Student: The surface this binder covers is a mostly helical face of an archaeal HTH iclR-type domain-containing protein, with hydrophobic side chains among charged ones.

The target's sequence is MSDTKIFRRMPRKLLEKVAALPDMLKEPFVALYCLESSLNRPVKAAEVAKHIGKARAYTHSLLLQLERLGLVKTSKKGKVKLFSINPERGKKE

The starting minibinder, 67 residues long, is GPPELVKKIADLLRIIGKHPDSEEVWAALEKEYAELDKLTPSEEEAEEYVDQIRDALQEAIDEKEAS

Predicted complex (target, then binder):
């Protein structure tokens, strides 16, 4: 599935929230959204980092910021931390 | 490819974020995405369409600022 098609399927309320993010958080969010949809599973920070061409540690810190903002959630499979889109992402505070 | 396309989409979001209350920018985005719903672009075509969307958003911004 192409990234363009996944972007078109973001609801307007979600697009509004992502557009309001600090600019440095936009690319990792879009990458996570696309990867989760393509892989149909939670995503490793290394996979997001590879997808956007950034360092793993830097990308991990950005994904944690997205989690703090409520757009991303974390989980674990064994020792591996995983990231996914928070299902509550369209909900207004 | 996919990293380039994600970067281009993030750039669109940056433009939109600078004009969050502009119905003209949102309308231009919606019009362009309605055209994309009719197509099944390759990755290379998708990059060109995102470039076209960016240009349409910029044109809407420029027109508003000129008025």
């Amino acid at each position: 599935m192409s990234d363009t098609k996944i972007f078109r399927r973001m609801p307007r309320k979600l697009l509004e929230k992502v557009a309001a993010l600090p600019d440095m958080l936009k690319e990792p969010f879009v990458a996570l959204y696309c990867l989760e949809s393509s892989l149909n599973r939670p995503v490793k920070a290394a996979e997001v980092a590879k997808h956007i061409g950034k360092a793993r540690a830097y990308t991990h810190s950005l994904l944690l910021q997205l989690e703090r903002l409520g757009l991303v959630k974390t989980s674990k499979k064994g020792k591996v931390k995983l990231f996914s889109i928070n299902p509550e992402r369209g909900k207004k505070e | 490819g996919p990293p380039e396309l994600v970067k281009k989409i993030a750039d669109l979001l940056r433009i939109i974020g600078k004009h969050p209350d502009s119905e003209e920018v949102w309308a231009a985005l919606e019009k362009e995405y309605a055209e994309l719903d009719k197509l099944t672009p390759s990755e290379e075509e998708a990059e060109e369409y995102v470039d076209q969307i960016r240009d349409a958003l910029q044109e809407a911004i420029d027109e508003k600022e000129a008025s």

How do they meet?

Tutor: Every structure and outcome here is a computed prediction, untested by experiment. The binder's first helix lays Val6, Ile9, Ala10 and Leu13 across a patch that includes target Phe7, Val18, Lys26 and Val30. On its second helix, Glu23 forms a salt bridge with target Arg12, Trp26 rests on target Arg12, Leu15 and Glu16, and Tyr33 meets target Phe7. Each candidate mutates the best binder so far, the incumbent.

Student: What happens to binding with leucine in place of Gly17 and tyrosine in place of Asp37?

Tutor: Predicted binding gets much weaker. Gly17, in the first helix, grazes target Ala19, while Asp37, in the second, has no steady partner. The candidate cannot be placed reliably, so crowding at position 17 is only a guess.

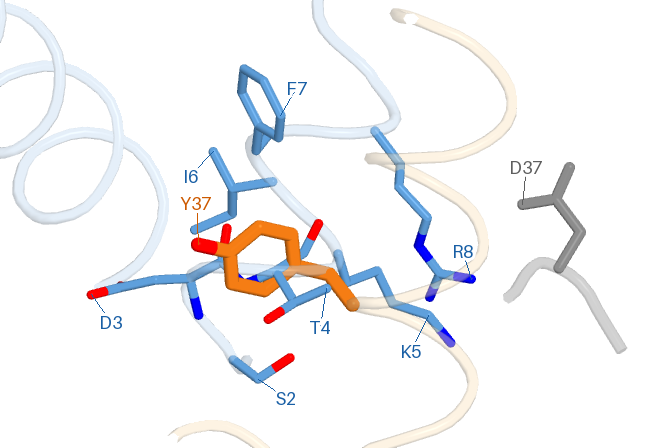
Tyrosine in place of Asp37, overlaid on the earlier pose, with the old side chain gray, the new one orange, and target residues including Lys5, Phe7 and Arg8 blue. Here and below, any dashes link polar atoms that lie close in one sampled model; the text goes by what most predictions agree on, which may be fewer bonds.

Student: Is leucine in place of Ile9, with asparagine in place of Tyr33, a gain or a loss?

Tutor: Seemingly a wash in the predictions, so the incumbent stays. Leu9 keeps target Phe7 and Val30 and adds Asp3 and Ile6, while position 33 trades target Phe7 for Arg8. The changes may offset each other.

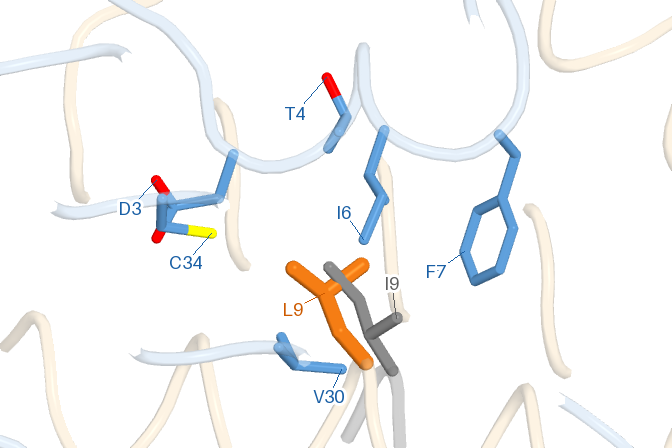
Leucine in place of Ile9, with target Asp3, Ile6, Phe7 and Val30.

Student: With alanine in place of Arg14 and phenylalanine in place of Tyr33, is binding tightened or loosened?

Tutor: Tightened, as modelled, and both mutations carry forward. Ala14, in the first helix, gives up target Asp23 but keeps Lys26. Without its hydroxyl, the ring at 33 reaches target Arg8 and Leu15 as well as Phe7. A nonpolar ring plausibly suits that greasy patch, though either mutation could be responsible.

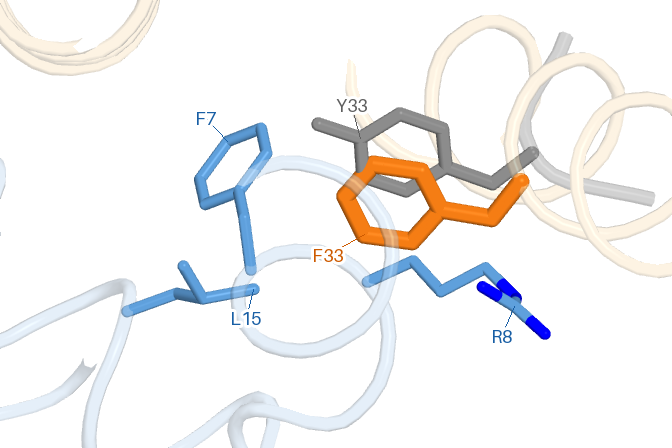
Phenylalanine in place of Tyr33, with target Phe7, Arg8 and Leu15.

Student: Does leucine in place of Ile16, with valine in place of Leu39, outperform the incumbent?

Tutor: Yes, it is predicted to, and it takes over. The contacts hardly explain why. Leu16 only brushes target Ala19, where isoleucine sits snugly, and loop position 39 has no steady partner before or after. Binder Leu13 shifts from target Ala19 to Val18.

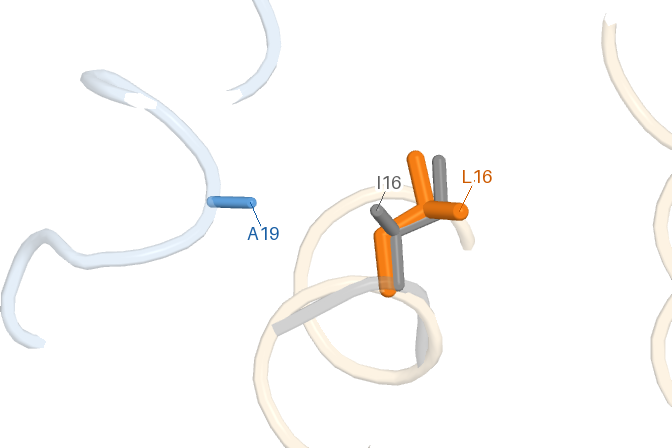
Leucine in place of Ile16, with target Ala19.

Student: How do tyrosine in place of Phe33 and leucine in place of Pro41 affect recognition of the target?

Tutor: Predicted recognition suffers badly. The ring at 33 loses target Arg8, and binder Pro3 and Val6 come off target Ile52. Loop position 41 skims target Thr4 either way. Burying a hydroxyl may be costly, as may losing a proline that stiffens the loop.

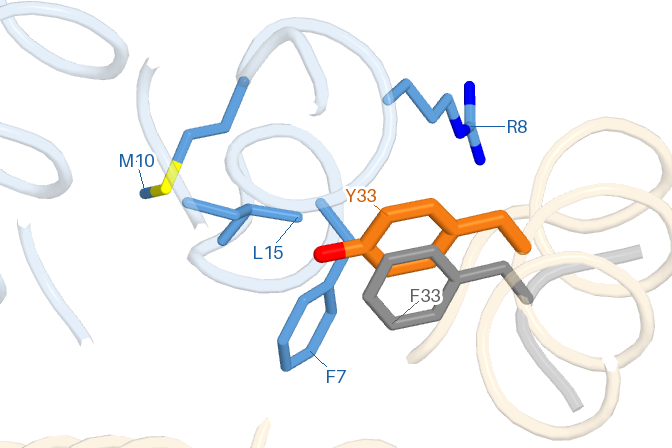
Tyrosine in place of Phe33, with target Phe7, Arg8, Met10 and Leu15.

Student: What happens if we go with histidine in place of both Ala14 and Pro41?

Tutor: Binding is expected to be far weaker. Ala14 fits against target Lys26, where a ring might be too bulky, but the candidate has no dependable pose from which to read new contacts.

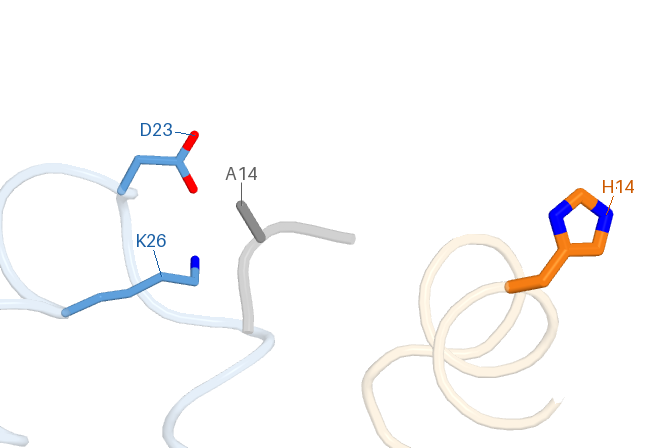
Histidine in place of Ala14, overlaid on the earlier pose, with target Asp23 and Lys26.

Student: Would you call valine in place of Gly17, with asparagine in place of Trp26, a gain or a loss?

Tutor: A large predicted loss, with no trustworthy arrangement of the complex. Asparagine probably cannot replace tryptophan's broad cover of target Arg12, Leu15 and Glu16. Yet both candidates that enlarge Gly17 fare badly, so valine may share the blame.

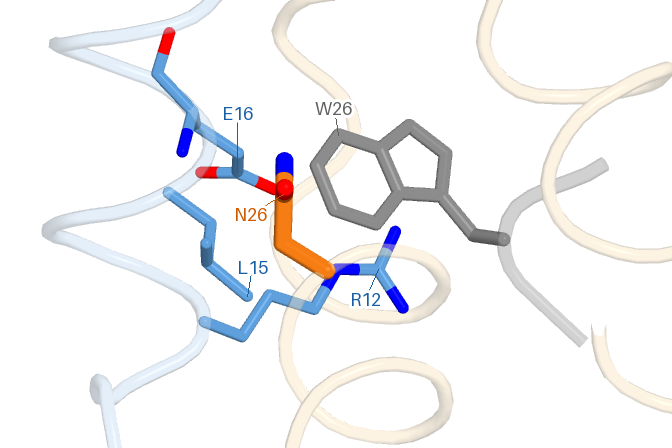
Asparagine in place of Trp26, overlaid on the earlier pose, with target Arg12, Leu15 and Glu16.

Student: With arginine in place of Pro3 and histidine in place of Asp37, does binding tighten or loosen?

Tutor: It loosens greatly in the prediction, and the binder shifts. Position 3, at the start of the first helix, leaves target Ile52 and Gly53 for His51. Asp37 has a salt bridge to target Arg8 in the incumbent, whereas His37 lies against target Ile6. Losing either the compact proline or the charge pair could matter.

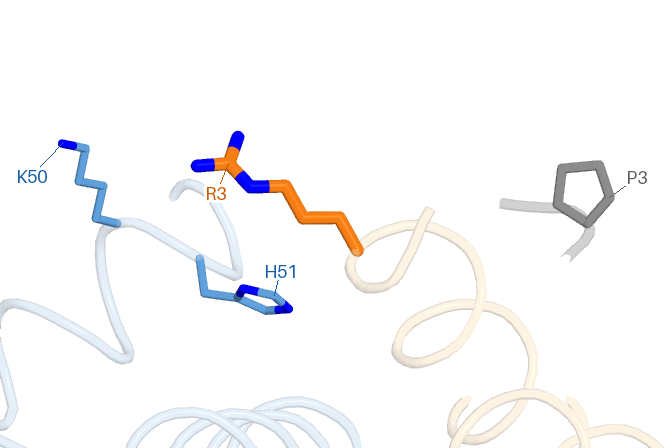
Arginine in place of Pro3, with the old binder overlaid on the new pose, beside target Lys50 and His51.

Student: Does asparagine in place of Pro3, with methionine in place of Ala14, outperform the incumbent?

Tutor: No, it is computed to underperform by a wide margin. Asn3 hydrogen-bonds to target His51 but abandons Ile52 and Gly53, and Met14 meets target Asp23 instead of Lys26. The binder moves, suggesting that a new hydrogen bond need not repay disturbed packing.

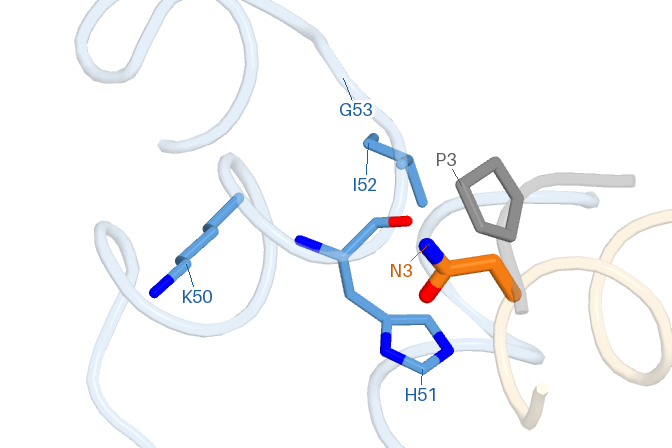
Asparagine in place of Pro3, with target Lys50, His51, Ile52 and Gly53.

Student: Could you explain how leucine in place of both Pro20 and Val50 affects recognition?

Tutor: Modelled recognition improves, making this the incumbent. Loop residue Leu20 reaches target Glu16, where proline has no steady contact. In the third helix, Val50 only grazes target Thr4, while Leu50 settles against Thr4 and Phe7. Longer nonpolar side chains may fill gaps at either site.

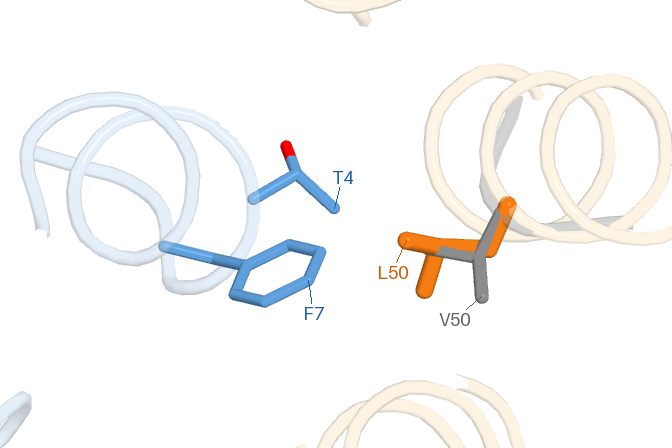
Leucine in place of Val50, with target Thr4 and Phe7.

Student: What happens to binding with tyrosine in place of both Phe33 and Asp37?

Tutor: It is predicted to weaken. The ring at 33 loses target Leu15. Tyr37 still lies against target Arg8, but a backbone hydrogen bond replaces the salt bridge, and a neutral ring may suit that positive charge less well.

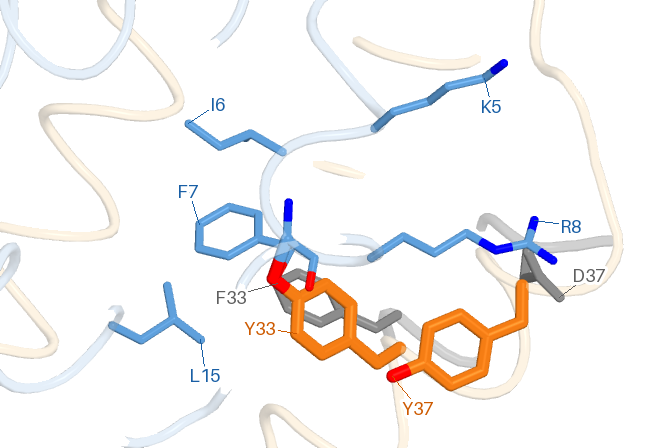
Tyrosine in place of Phe33 and Asp37, with target Phe7, Arg8 and Leu15.

Student: Is leucine in place of Pro2, with arginine in place of Leu12, a gain or a loss, in your view?

Tutor: A heavy loss, as computed. Leu2 keeps target His51 and adds Leu35, but binder position 12, in the first helix, lets go of target Phe7 and finds no lasting partner. A charge probably fits poorly beside that ring, though the mutations are not separated.

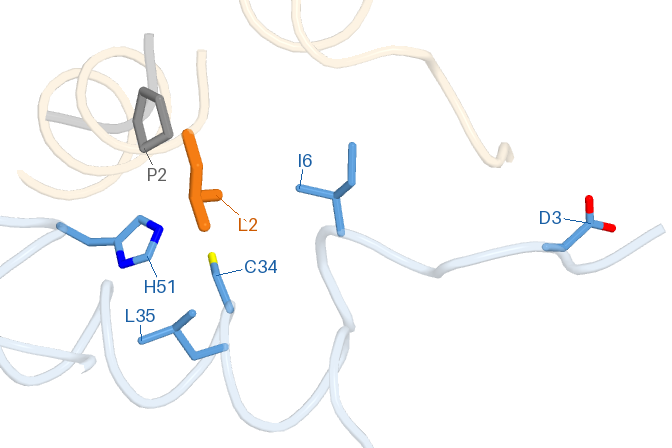
Leucine in place of Pro2, with target Cys34, Leu35 and His51.

Student: With methionine in place of Ala46, is binding tightened or loosened?

Tutor: Loosened, by the look of the prediction. Either side chain touches target Thr4 from the third helix, but binder Leu5, Phe33 and Leu50 lose target Asp3, Leu15 and Phe7, respectively. The extra bulk may wedge the surfaces apart.

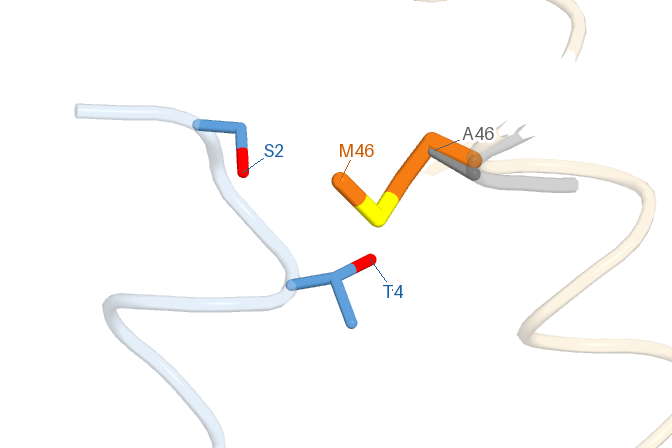
Methionine in place of Ala46, with target Ser2 and Thr4.

Student: Does leucine in place of Phe33 outperform the incumbent?

Tutor: No, it is expected to underperform. Leucine keeps target Phe7 but misses Arg8 and Leu15, and a new salt bridge from binder Glu30 to target Arg8 does not make up the difference. This lone mutation suggests that the ring's reach matters as well as its greasiness.

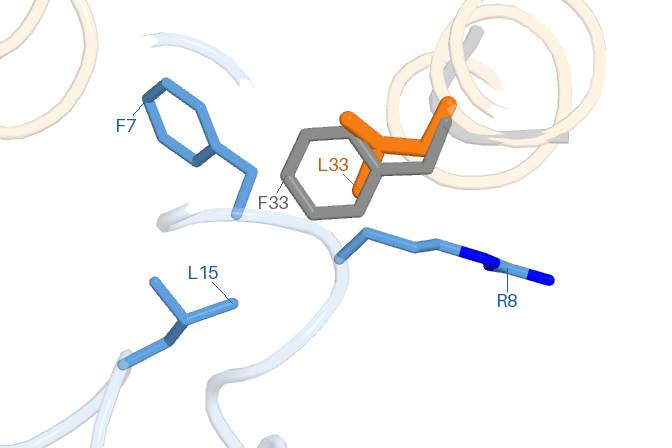
Leucine in place of Phe33, with target Phe7, Arg8 and Leu15.

Student: What do serine in place of Ala14 and lysine in place of Glu23 do to recognition?

Tutor: Predicted recognition looks essentially the same, so neither is kept. Ser14 exchanges packing against target Lys26 for a hydrogen bond to target Asp23, while binder Lys23 forfeits the salt bridge to target Arg12. These may cancel, or both may be minor.

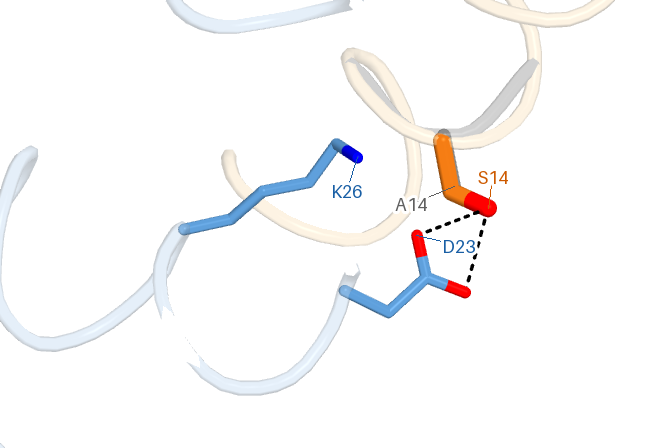
Serine in place of Ala14, with target Asp23 and Lys26.

Student: What happens if we go with isoleucine in place of Leu12?

Tutor: Predicted binding improves, and the mutation is kept. Both isomers contact target Phe7, but binder Val6 now reaches target Ala31, and binder Leu13 reaches target Val18. Branching nearer the backbone may seat the first helix better.

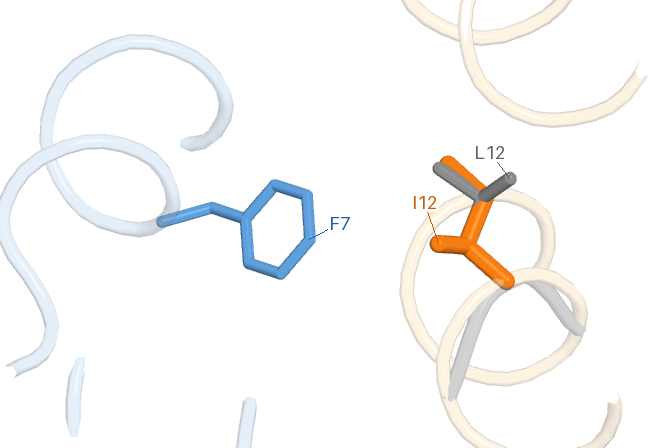
Isoleucine in place of Leu12, with target Phe7.

Student: Is tyrosine in place of Glu30 a gain or a loss?

Tutor: Seemingly neither, as modelled, so the incumbent stands. This second-helix position swaps a salt bridge with target Arg12 for glancing contact with Met10, Arg12 and Leu15. Binder Leu36 and Val39 also lose backbone hydrogen bonds to target Lys5. The contacts leave it unclear why this costs so little.

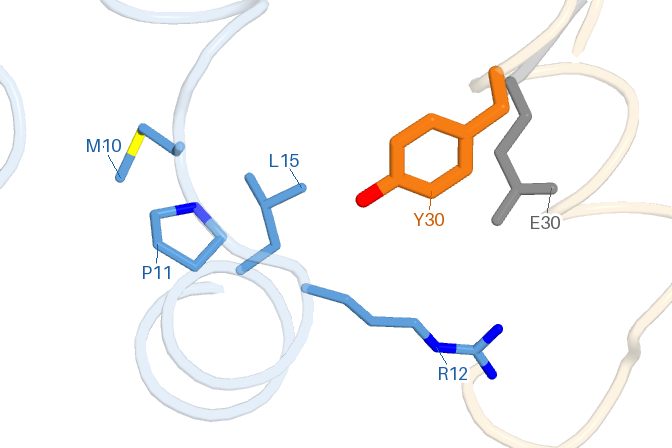
Tyrosine in place of Glu30, with target Met10, Pro11, Arg12 and Leu15.

Student: Which design comes out best overall?

Tutor: The one carrying Ile12, Ala14, Leu16, Leu20, Phe33, Val39 and Leu50, which is predicted to bind far better than the starting design.

Its sequence is GPPELVKKIADILAILGKHLDSEEVWAALEKEFAELDKVTPSEEEAEEYLDQIRDALQEAIDEKEAS

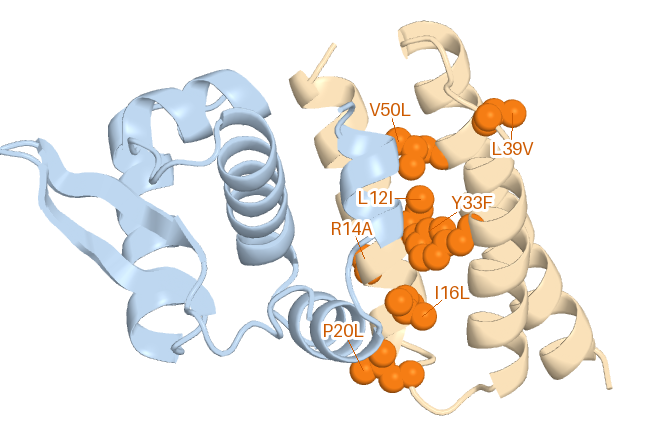
The whole final complex, with the target pale blue, the binder pale orange, and side chains that differ from the start as orange spheres.

Student: So what does this target want from a binder?

Tutor: The predictions favor close nonpolar packing around target Phe7, supplied by binder Ile9, Ile12, Leu13, Phe33 and Leu50. Shape matters, and single mutations give the clearest evidence: isoleucine over leucine at 12, phenylalanine over leucine at 33, and alanine over methionine at 46.

Around that core, the favored designs keep Pro3 against target Ile52, Val6 against target Val30, a small residue at 14, glycine at 17, Trp26 across target Arg12, Leu15 and Glu16, and Asp37 paired with target Arg8. These preferences are less certain, since they rest on paired mutations or on contacts alone. The salt bridges from binder Glu23 and Glu30 to target Arg12 each seem more negotiable.

The predictions argue against a charge at binder position 12, a hydroxyl on the ring at 33, and bulk at 14, 17 or 46. They favor added contacts that leave the existing packing largely in place.